Designing a minibinder against a bacterial folate-pathway kinase

The chemical problem at this site is that it mixes exposed leucine and aromatic side chains with acidic and basic ones. A binder has to cover the greasy parts without burying a charge that has no partner. The target is bacterial 2-amino-4-hydroxy-6-hydroxymethyldihydropteridine diphosphokinase, and the binder is a 65-residue helical miniprotein.

Target sequence: MIQAYLGLGSNIGDRESQLNDAIKILNEYDGINVSNISPIYETAPVGYTEQPNFLNLCVEIQTTLTVLQLLECCLKTEECLHRIRKERWGPRTLDVDILLYGEEMIDLPKLSVPHPRMNERAFVLIPLNDIAANVVEPRSKLKVKDLVFVDDSVKRYK

Starting binder: QKSYYEKKYEEYMKEVKEFVEEAKRGEASKKEIKNVINFIEDVQRKFGVDDPTFDYFIEELKKLL

Folding the sequences together gives this model.
């Protein structure tokens, strides 16, 4: 059993319902058990965007899957919920990202877990801190509670 | 013998490349261009990479806005 953390985001349609559906789909995979869910936060988009605000949350899972098998589940969950899109390049409805996979660092040619820049993202760290404050982020070797910072663009939604 | 994630990454790169070529021919809306820039950023975030090819595509798409 590996304890891992996923980041979920949705910014179009019934955002909360899509997050809840994604959690149900993830929990139905063999080798994934959702063991904790953070509060939902609403995040103003940053950078180059004209998109609506995101709802973001983090989930804690217990898994027997390798990181590559887990990533496959995340990608398939996104595809399952994206199938109802009518536009080829329309806005994305759901993101499912691996944040932490135990205390491991995975660096493959086209895959890094944890993301090297995860610690710059308040929309990741704030909900993650609610459920993983004492978890060590392996690249910085700091606990999540020592990485999290105040960002007024990230507000509690529920 | 490529893994599922490597195949998905290559699919995303191919689709973005095709879109950039369409956009350079004037065959894409500004809304679509903005959405593809966001998609590229999402892919790089999800895989934890700073891919110079994707960065180049973002810069080319921004020139068309």
């Amino acid at each position: 059993m590996i304890q891992a953390y996923l980041g979920l985001g949705s910014n179009i349609g019934d955002r909360e319902s899509q997050l809840n559906d994604a959690i149900k789909i993830l929990n139905e995979y063999d080798g994934i058990n959702v063991s904790n869910i953070s509060p939902i936060y609403e995040t103003a988009p940053v950078g180059y965007t004209e998109q609506p605000n995101f709802l973001n949350l983090c989930v804690e899972i217990q898994t027997t899957l390798t990181v590559l098998q887990l990533l496959e589940c995340c990608l398939k969950t996104e595809e399952c919920l994206h199938r109802i899109r009518k536009e080829r390049w329309g806005p994305r409805t759901l993101d499912v990202d691996i944040l932490l996979y135990g205390e491991e660092m995975i660096d493959l040619p086209k895959l890094s877990v944890p993301h090297p820049r995860m610690n710059e993202r308040a929309f990741v760290l704030i909900p993650l801190n609610d459920i993983a404050a004492n978890v060590v982020e392996p690249r910085s070797k700091l606990k999540v509670k020592d990485l999290v910072f105040v960002d007024d663009s990230v507000k509690r939604y529920k | 013998q490529k893994s599922y994630y490597e195949k998905k990454y290559e699919e995303y790169m191919k689709e973005v490349k095709e879109f950039v070529e369409e956009a350079k021919r004037g065959e894409a809306s500004k809304k679509e261009i903005k959405n593809v820039i966001n998609f590229i950023e999402d892919v790089q975030r999800k895989f934890g990479v700073d891919d110079p090819t994707f960065d180049y595509f973002i810069e080319e798409l921004k020139k068309l806005l």

All structures and binding changes here come from computation, and none has been checked by measurement. Each candidate is compared with the parent sequence, meaning the best design up to that point. Substitutions always refer to the binder, and they come in pairs, so an outcome belongs to the pair.

The first candidate, E22Q with F39D, is predicted to be a much worse binder than the parent sequence. No reliable complex emerges. In the parent, E22 on helix 1 forms a salt bridge with target R88, and F39 on helix 2 lies against target W89 and R92. Neutralizing the acid and trading the ring for a small carboxylate could each be costly.

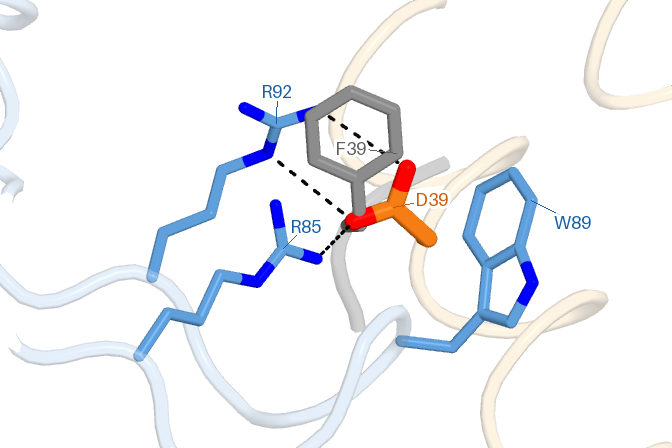
F39D near target R85, W89 and R92, with the old side chain gray, the new one orange and target residues blue. The close-ups each come from a single predicted structure, whose polar contacts are dashed; the text counts only contacts that most of the models share.

If Q1M and F47Y are made, binding is likely to be far poorer. The model cannot place this variant with confidence. Q1 has no steady contact, whereas F47, at the end of helix 2, touches target L75 and makes a backbone hydrogen bond with target S112. A hydroxyl may be hard to accommodate in that nonpolar spot.

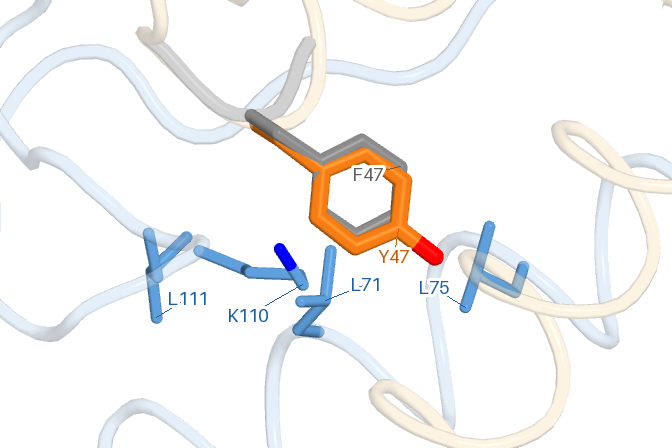
F47Y beside target L71, L75, K110 and L111.

For D50I with D51N, the computation gives much weaker binding. Both acids sit in the loop after helix 2, where D50 grazes target R117 and D51 pairs with target K110. The variant has no dependable pose, but removing negative charge beside these basic residues is a plausible cause.

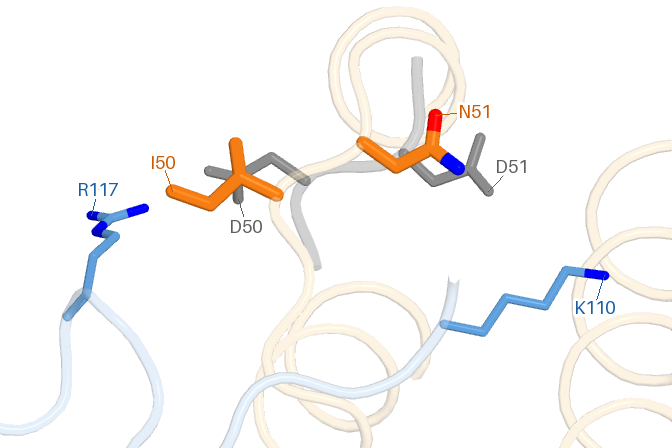
D50I and D51N with target K110 and R117.

The Y4H and L65F variant is predicted to be a worse binder than the parent. Y4 on helix 1 spreads over target E72, L75 and K76 and hydrogen bonds to E79, while the smaller histidine reaches only E72. At the C terminus, F65 meets target Y48 as leucine did. Binder K8 and R45 also lose some packing, so the cost may extend beyond the smaller ring.

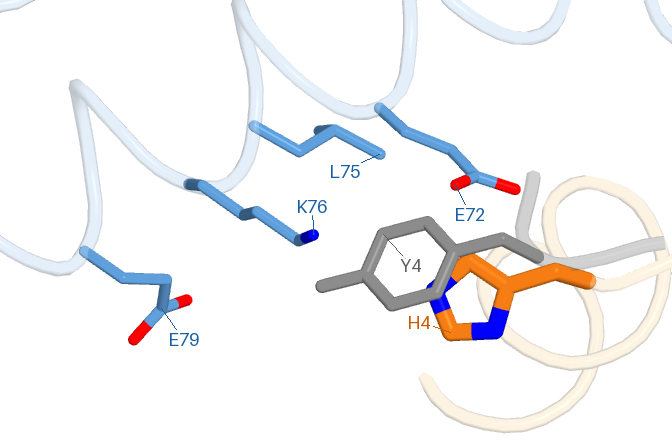
Y4H against target E72, L75, K76 and E79.

With E6L and E15D, both on helix 1, binding is likely to be better. E6 has no steady partner, but L6 rests against target K110, whose long hydrocarbon stem can suit a leucine. D15 keeps the glutamate's contact with target W89. The new packing is the visible gain, though it is not tested alone. Both substitutions enter the parent sequence.

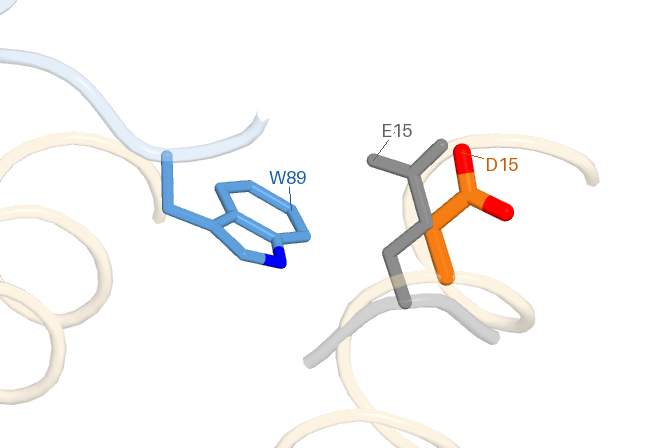
E15D next to target W89.

Computed binding for Y9D with V36S is much weaker. In the parent, Y9 on helix 1 leans on target K110 and V36 on helix 2 on target W89. Both become small and polar, and no convincing complex is found. An aspartate could in principle pair with lysine, but it would not replace the broad surface of a ring.

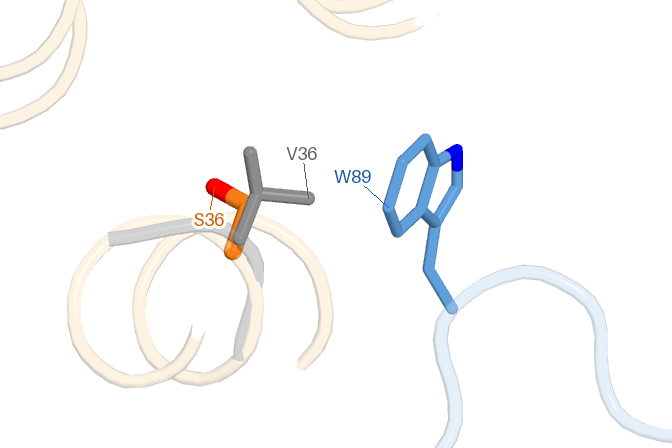
V36S by target W89, with the variant laid onto the parent's pose.

Combining K8F with D50V gives a far worse binder in the prediction. K8 on helix 1 does two jobs, laying its stem on target L75 and pairing its amine with target E79. Phenylalanine touches both but cannot form the salt bridge. Valine likewise gives up the bridge that D50 makes to target R117 in this parent. The lost charge pairs probably outweigh a new contact between binder N35 and target P91.

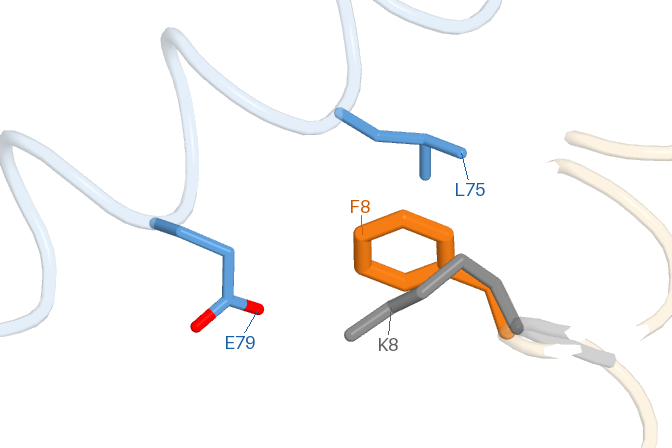
K8F facing target L75 and E79.

If E32S and D51T are introduced, poorer binding is expected. Position 32 on helix 2 only brushes target W89 with either side chain. The clearer change is at 51, where a salt bridge with target K110 dwindles to a glancing touch. That suggests the charge is useful, and added packing by binder N35 and L65 does not appear to compensate.

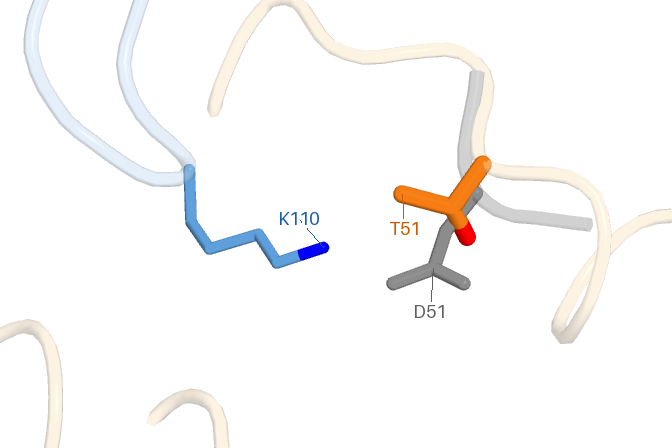
D51T beside target K110.

Y5W with F39Y is computed to weaken binding. Y5 on helix 1 sits among target L68, L71 and L111 and hydrogen bonds to the backbone of P109. Tryptophan also reaches target L108 and K110 but loses that bond. Y39 keeps target W89 and lets go of R92, while binder D15 and F47 lose packing and I37 and V49 gain some. The larger rings may shift the fit more than they improve it.

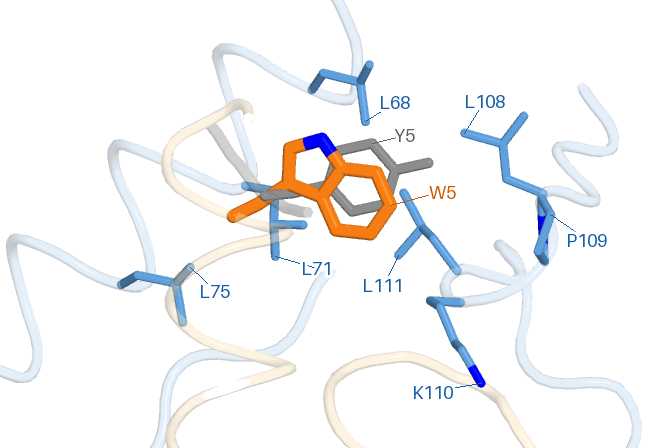
Y5W among target L68, L71, L75, L108, P109, K110 and L111.

The F19Y and K46Y candidate is modelled as a much worse binder than the parent. F19 on helix 1 contacts target W89. K46 on helix 2 lies along target L75, bridges to E78 and D97, and hydrogen bonds to the backbone of V96. Tyrosine cannot reproduce that charged network, which makes K46Y the likelier culprit, although the variant gives no trustworthy pose to inspect.

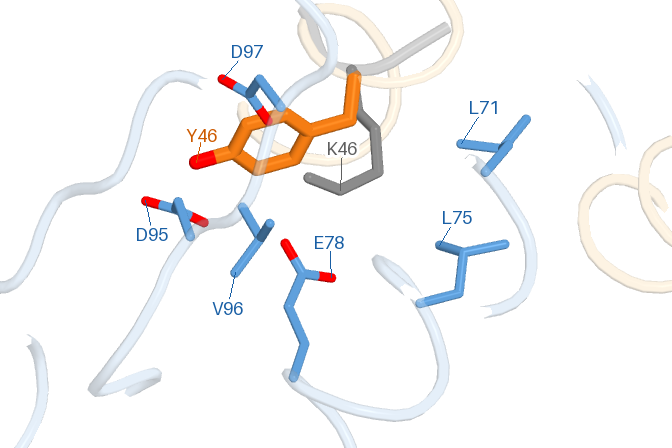
K46Y laid onto the parent's pose, near target L71, L75, E78, D95, V96 and D97.

Given D15I and K34M, binding is likely to be comparable. Isoleucine touches target W89 just as aspartate does, while methionine at 34 on helix 2 drops the lysine's contact with target Y48. Either these positions are forgiving or the effects cancel. The parent stays as it is.

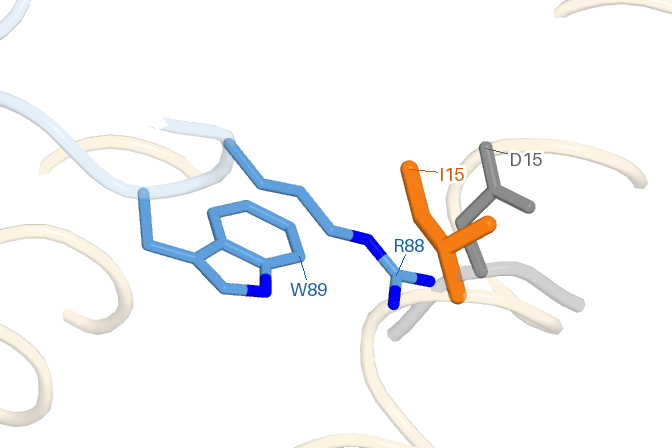
D15I alongside target R88 and W89.

The prediction for Y4W with Y9R is far weaker binding. The parent's Y4 covers target E72, L75 and K76, and its Y9 meets target K110. With no credible pose for the variant, the reasons are guesses: tryptophan may fit poorly on the target helix, and arginine would bring a positive charge up to a lysine.

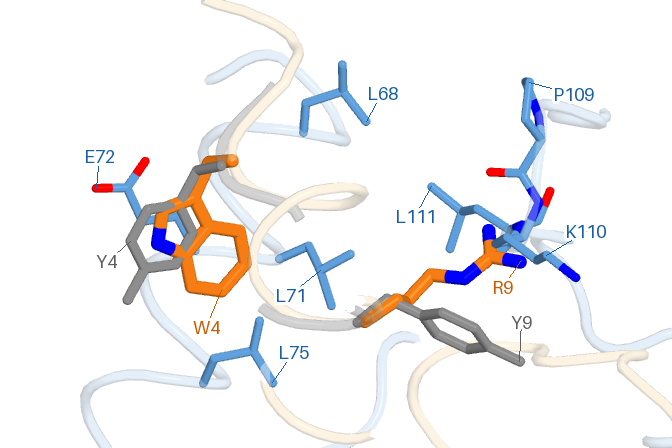
Y4W and Y9R laid onto the parent's pose, with target L68, L71, E72, L75, P109, K110 and L111.

S3N together with L6D is predicted to make a much worse binder. S3, just ahead of helix 1, has no steady partner, and L6 packs against target K110. The complex can no longer be placed reliably. Lost packing may contribute, but the starting design binds in the model with an acid at 6, so the contacts do not fully explain the size of the drop.

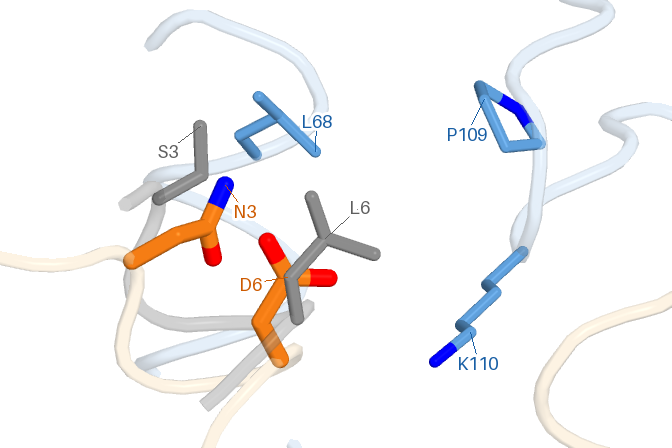
L6D and S3N near target L68, P109 and K110.

If S3P and D50E are made, binding is expected to improve. Proline makes no steady contact, though it can favor the start of a helix. E50 preserves the salt bridge to target R117 with a longer reach. Elsewhere, binder K34 and N38 pick up target T49, and N35 picks up P91, hinting at a better seating of helix 2. Both substitutions are carried forward.

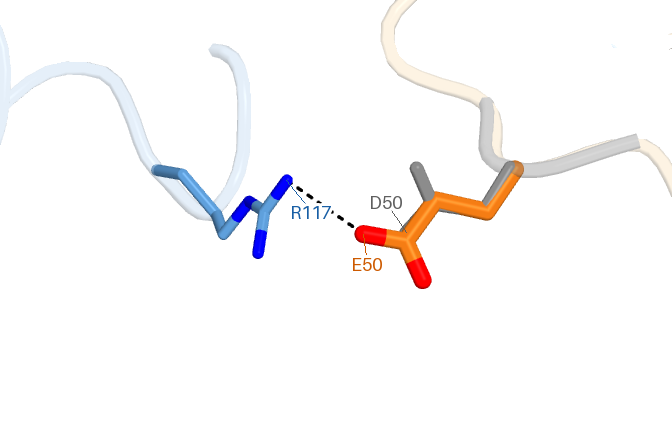
D50E with target R117.

Computed binding is essentially unaltered for Q1S with F39Y. Position 1 still has no steady contact, and this time Y39 holds both target W89 and R92, while binder K34 and N35 exchange some partners. Tyrosine therefore looks tolerable here, which points toward Y5W in the earlier pairing, although the parent has since changed. Neither substitution is kept.

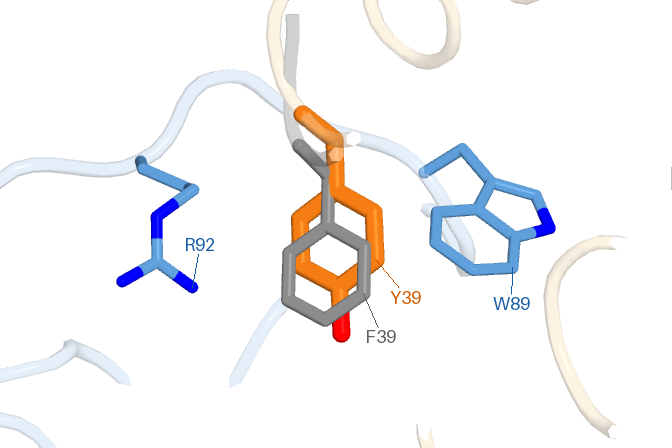
F39Y against target W89 and R92.

The E41F and Q44F variant, with both changes on helix 2, is a better binder than the parent in the prediction. E41 only skims target G47 and Y48, whereas F41 packs against Y48, plausibly a good pairing of aromatic rings. F44 remains as marginal to target H115 as glutamine was. Binder R45 and V49 also gain packing, on target D95 and L111 respectively. This pair joins the parent sequence.

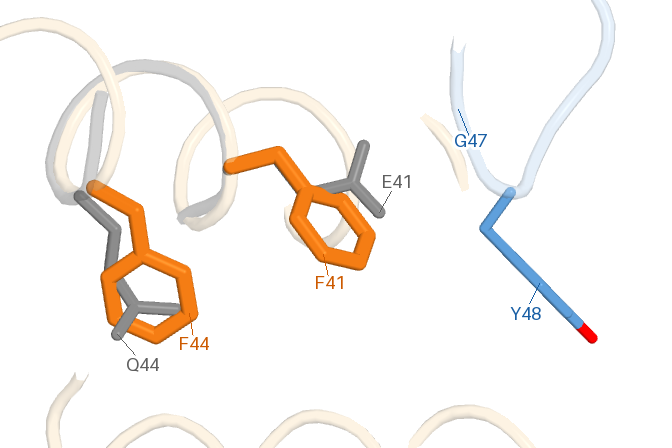
E41F and Q44F, with target G47 and Y48.

With K8Y and F19R, binding is likely to be far poorer. No well-defined complex results. Tyrosine removes the charge that K8 offers target E79, as phenylalanine did earlier. Arginine replaces the ring that F19 sets against target W89 and would put a positive charge in the neighborhood of target R88. Either change could be responsible.

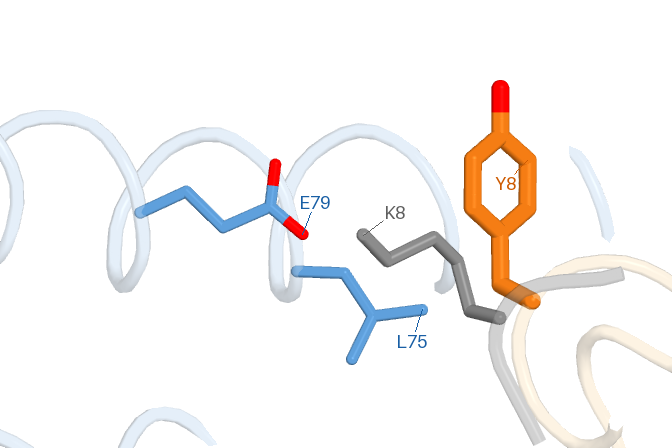
K8Y near target L75 and E79, with the variant laid onto the parent's pose.

L6V with N35A yields much weaker computed binding. The shorter valine no longer holds target K110. N35 on helix 2 hydrogen bonds to the backbone of target W89 and lies against G90 and P91, but alanine only touches W89. Binder F47 also slips off target L75. New contacts from binder Y5, N38 and F44 seem unable to offset these losses.

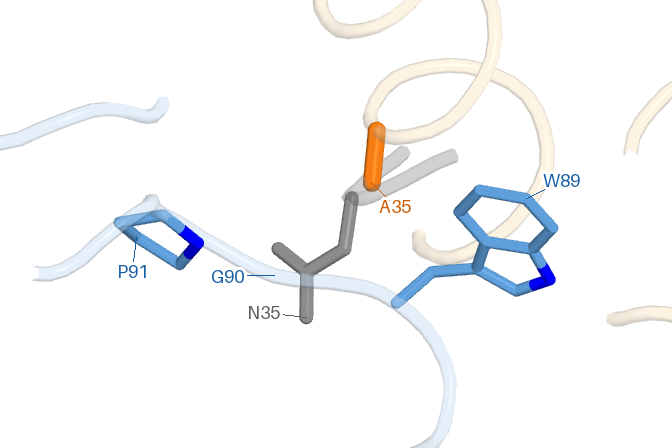
N35A beside target W89, G90 and P91.

The best design overall is the one reached with E41F and Q44F, which also carries S3P, E6L, E15D and D50E. It is predicted to bind far better than the starting binder, and its modelled interface is a confident one.

Final binder: QKPYYLKKYEEYMKDVKEFVEEAKRGEASKKEIKNVINFIFDVFRKFGVEDPTFDYFIEELKKLL

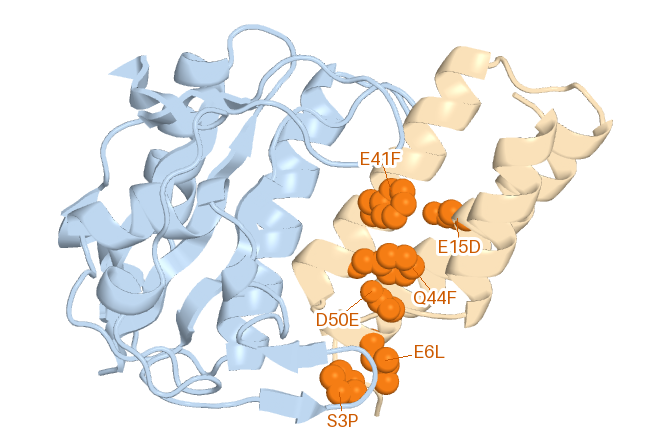
The final complex, with the target pale blue, the binder pale orange and side chains that differ from the start as orange spheres.

Bearing in mind that no substitution was tested alone, the predictions favor a binder that covers the target's nonpolar patches with closely fitting side chains. Around target L68, L71, L75 and L111, that means tyrosines at binder positions 4 and 5 and phenylalanine at 47. The stem of target K110 suits L6 and Y9. Target W89 is best surrounded by F19, V36 and an aromatic ring at 39, with N35 hydrogen bonding to its backbone, and target Y48 welcomes a ring at 41.

The predictions also favor matched charges around those patches. Binder K8 pairs with target E79, K46 with E78 and D97, and acids at 50 and 51 with R117 and K110. In the final model, binder R45 also pairs with target D95 and D97, D42 with R92, and D15 and E18 with R88, although 15 seems tolerant and the other positions were never varied. The changes to avoid, on this computed evidence, are removing the charge at 8, 46, 50 or 51, putting small polar or charged residues in the packing positions, and enlarging tyrosines 4 and 5 to tryptophan.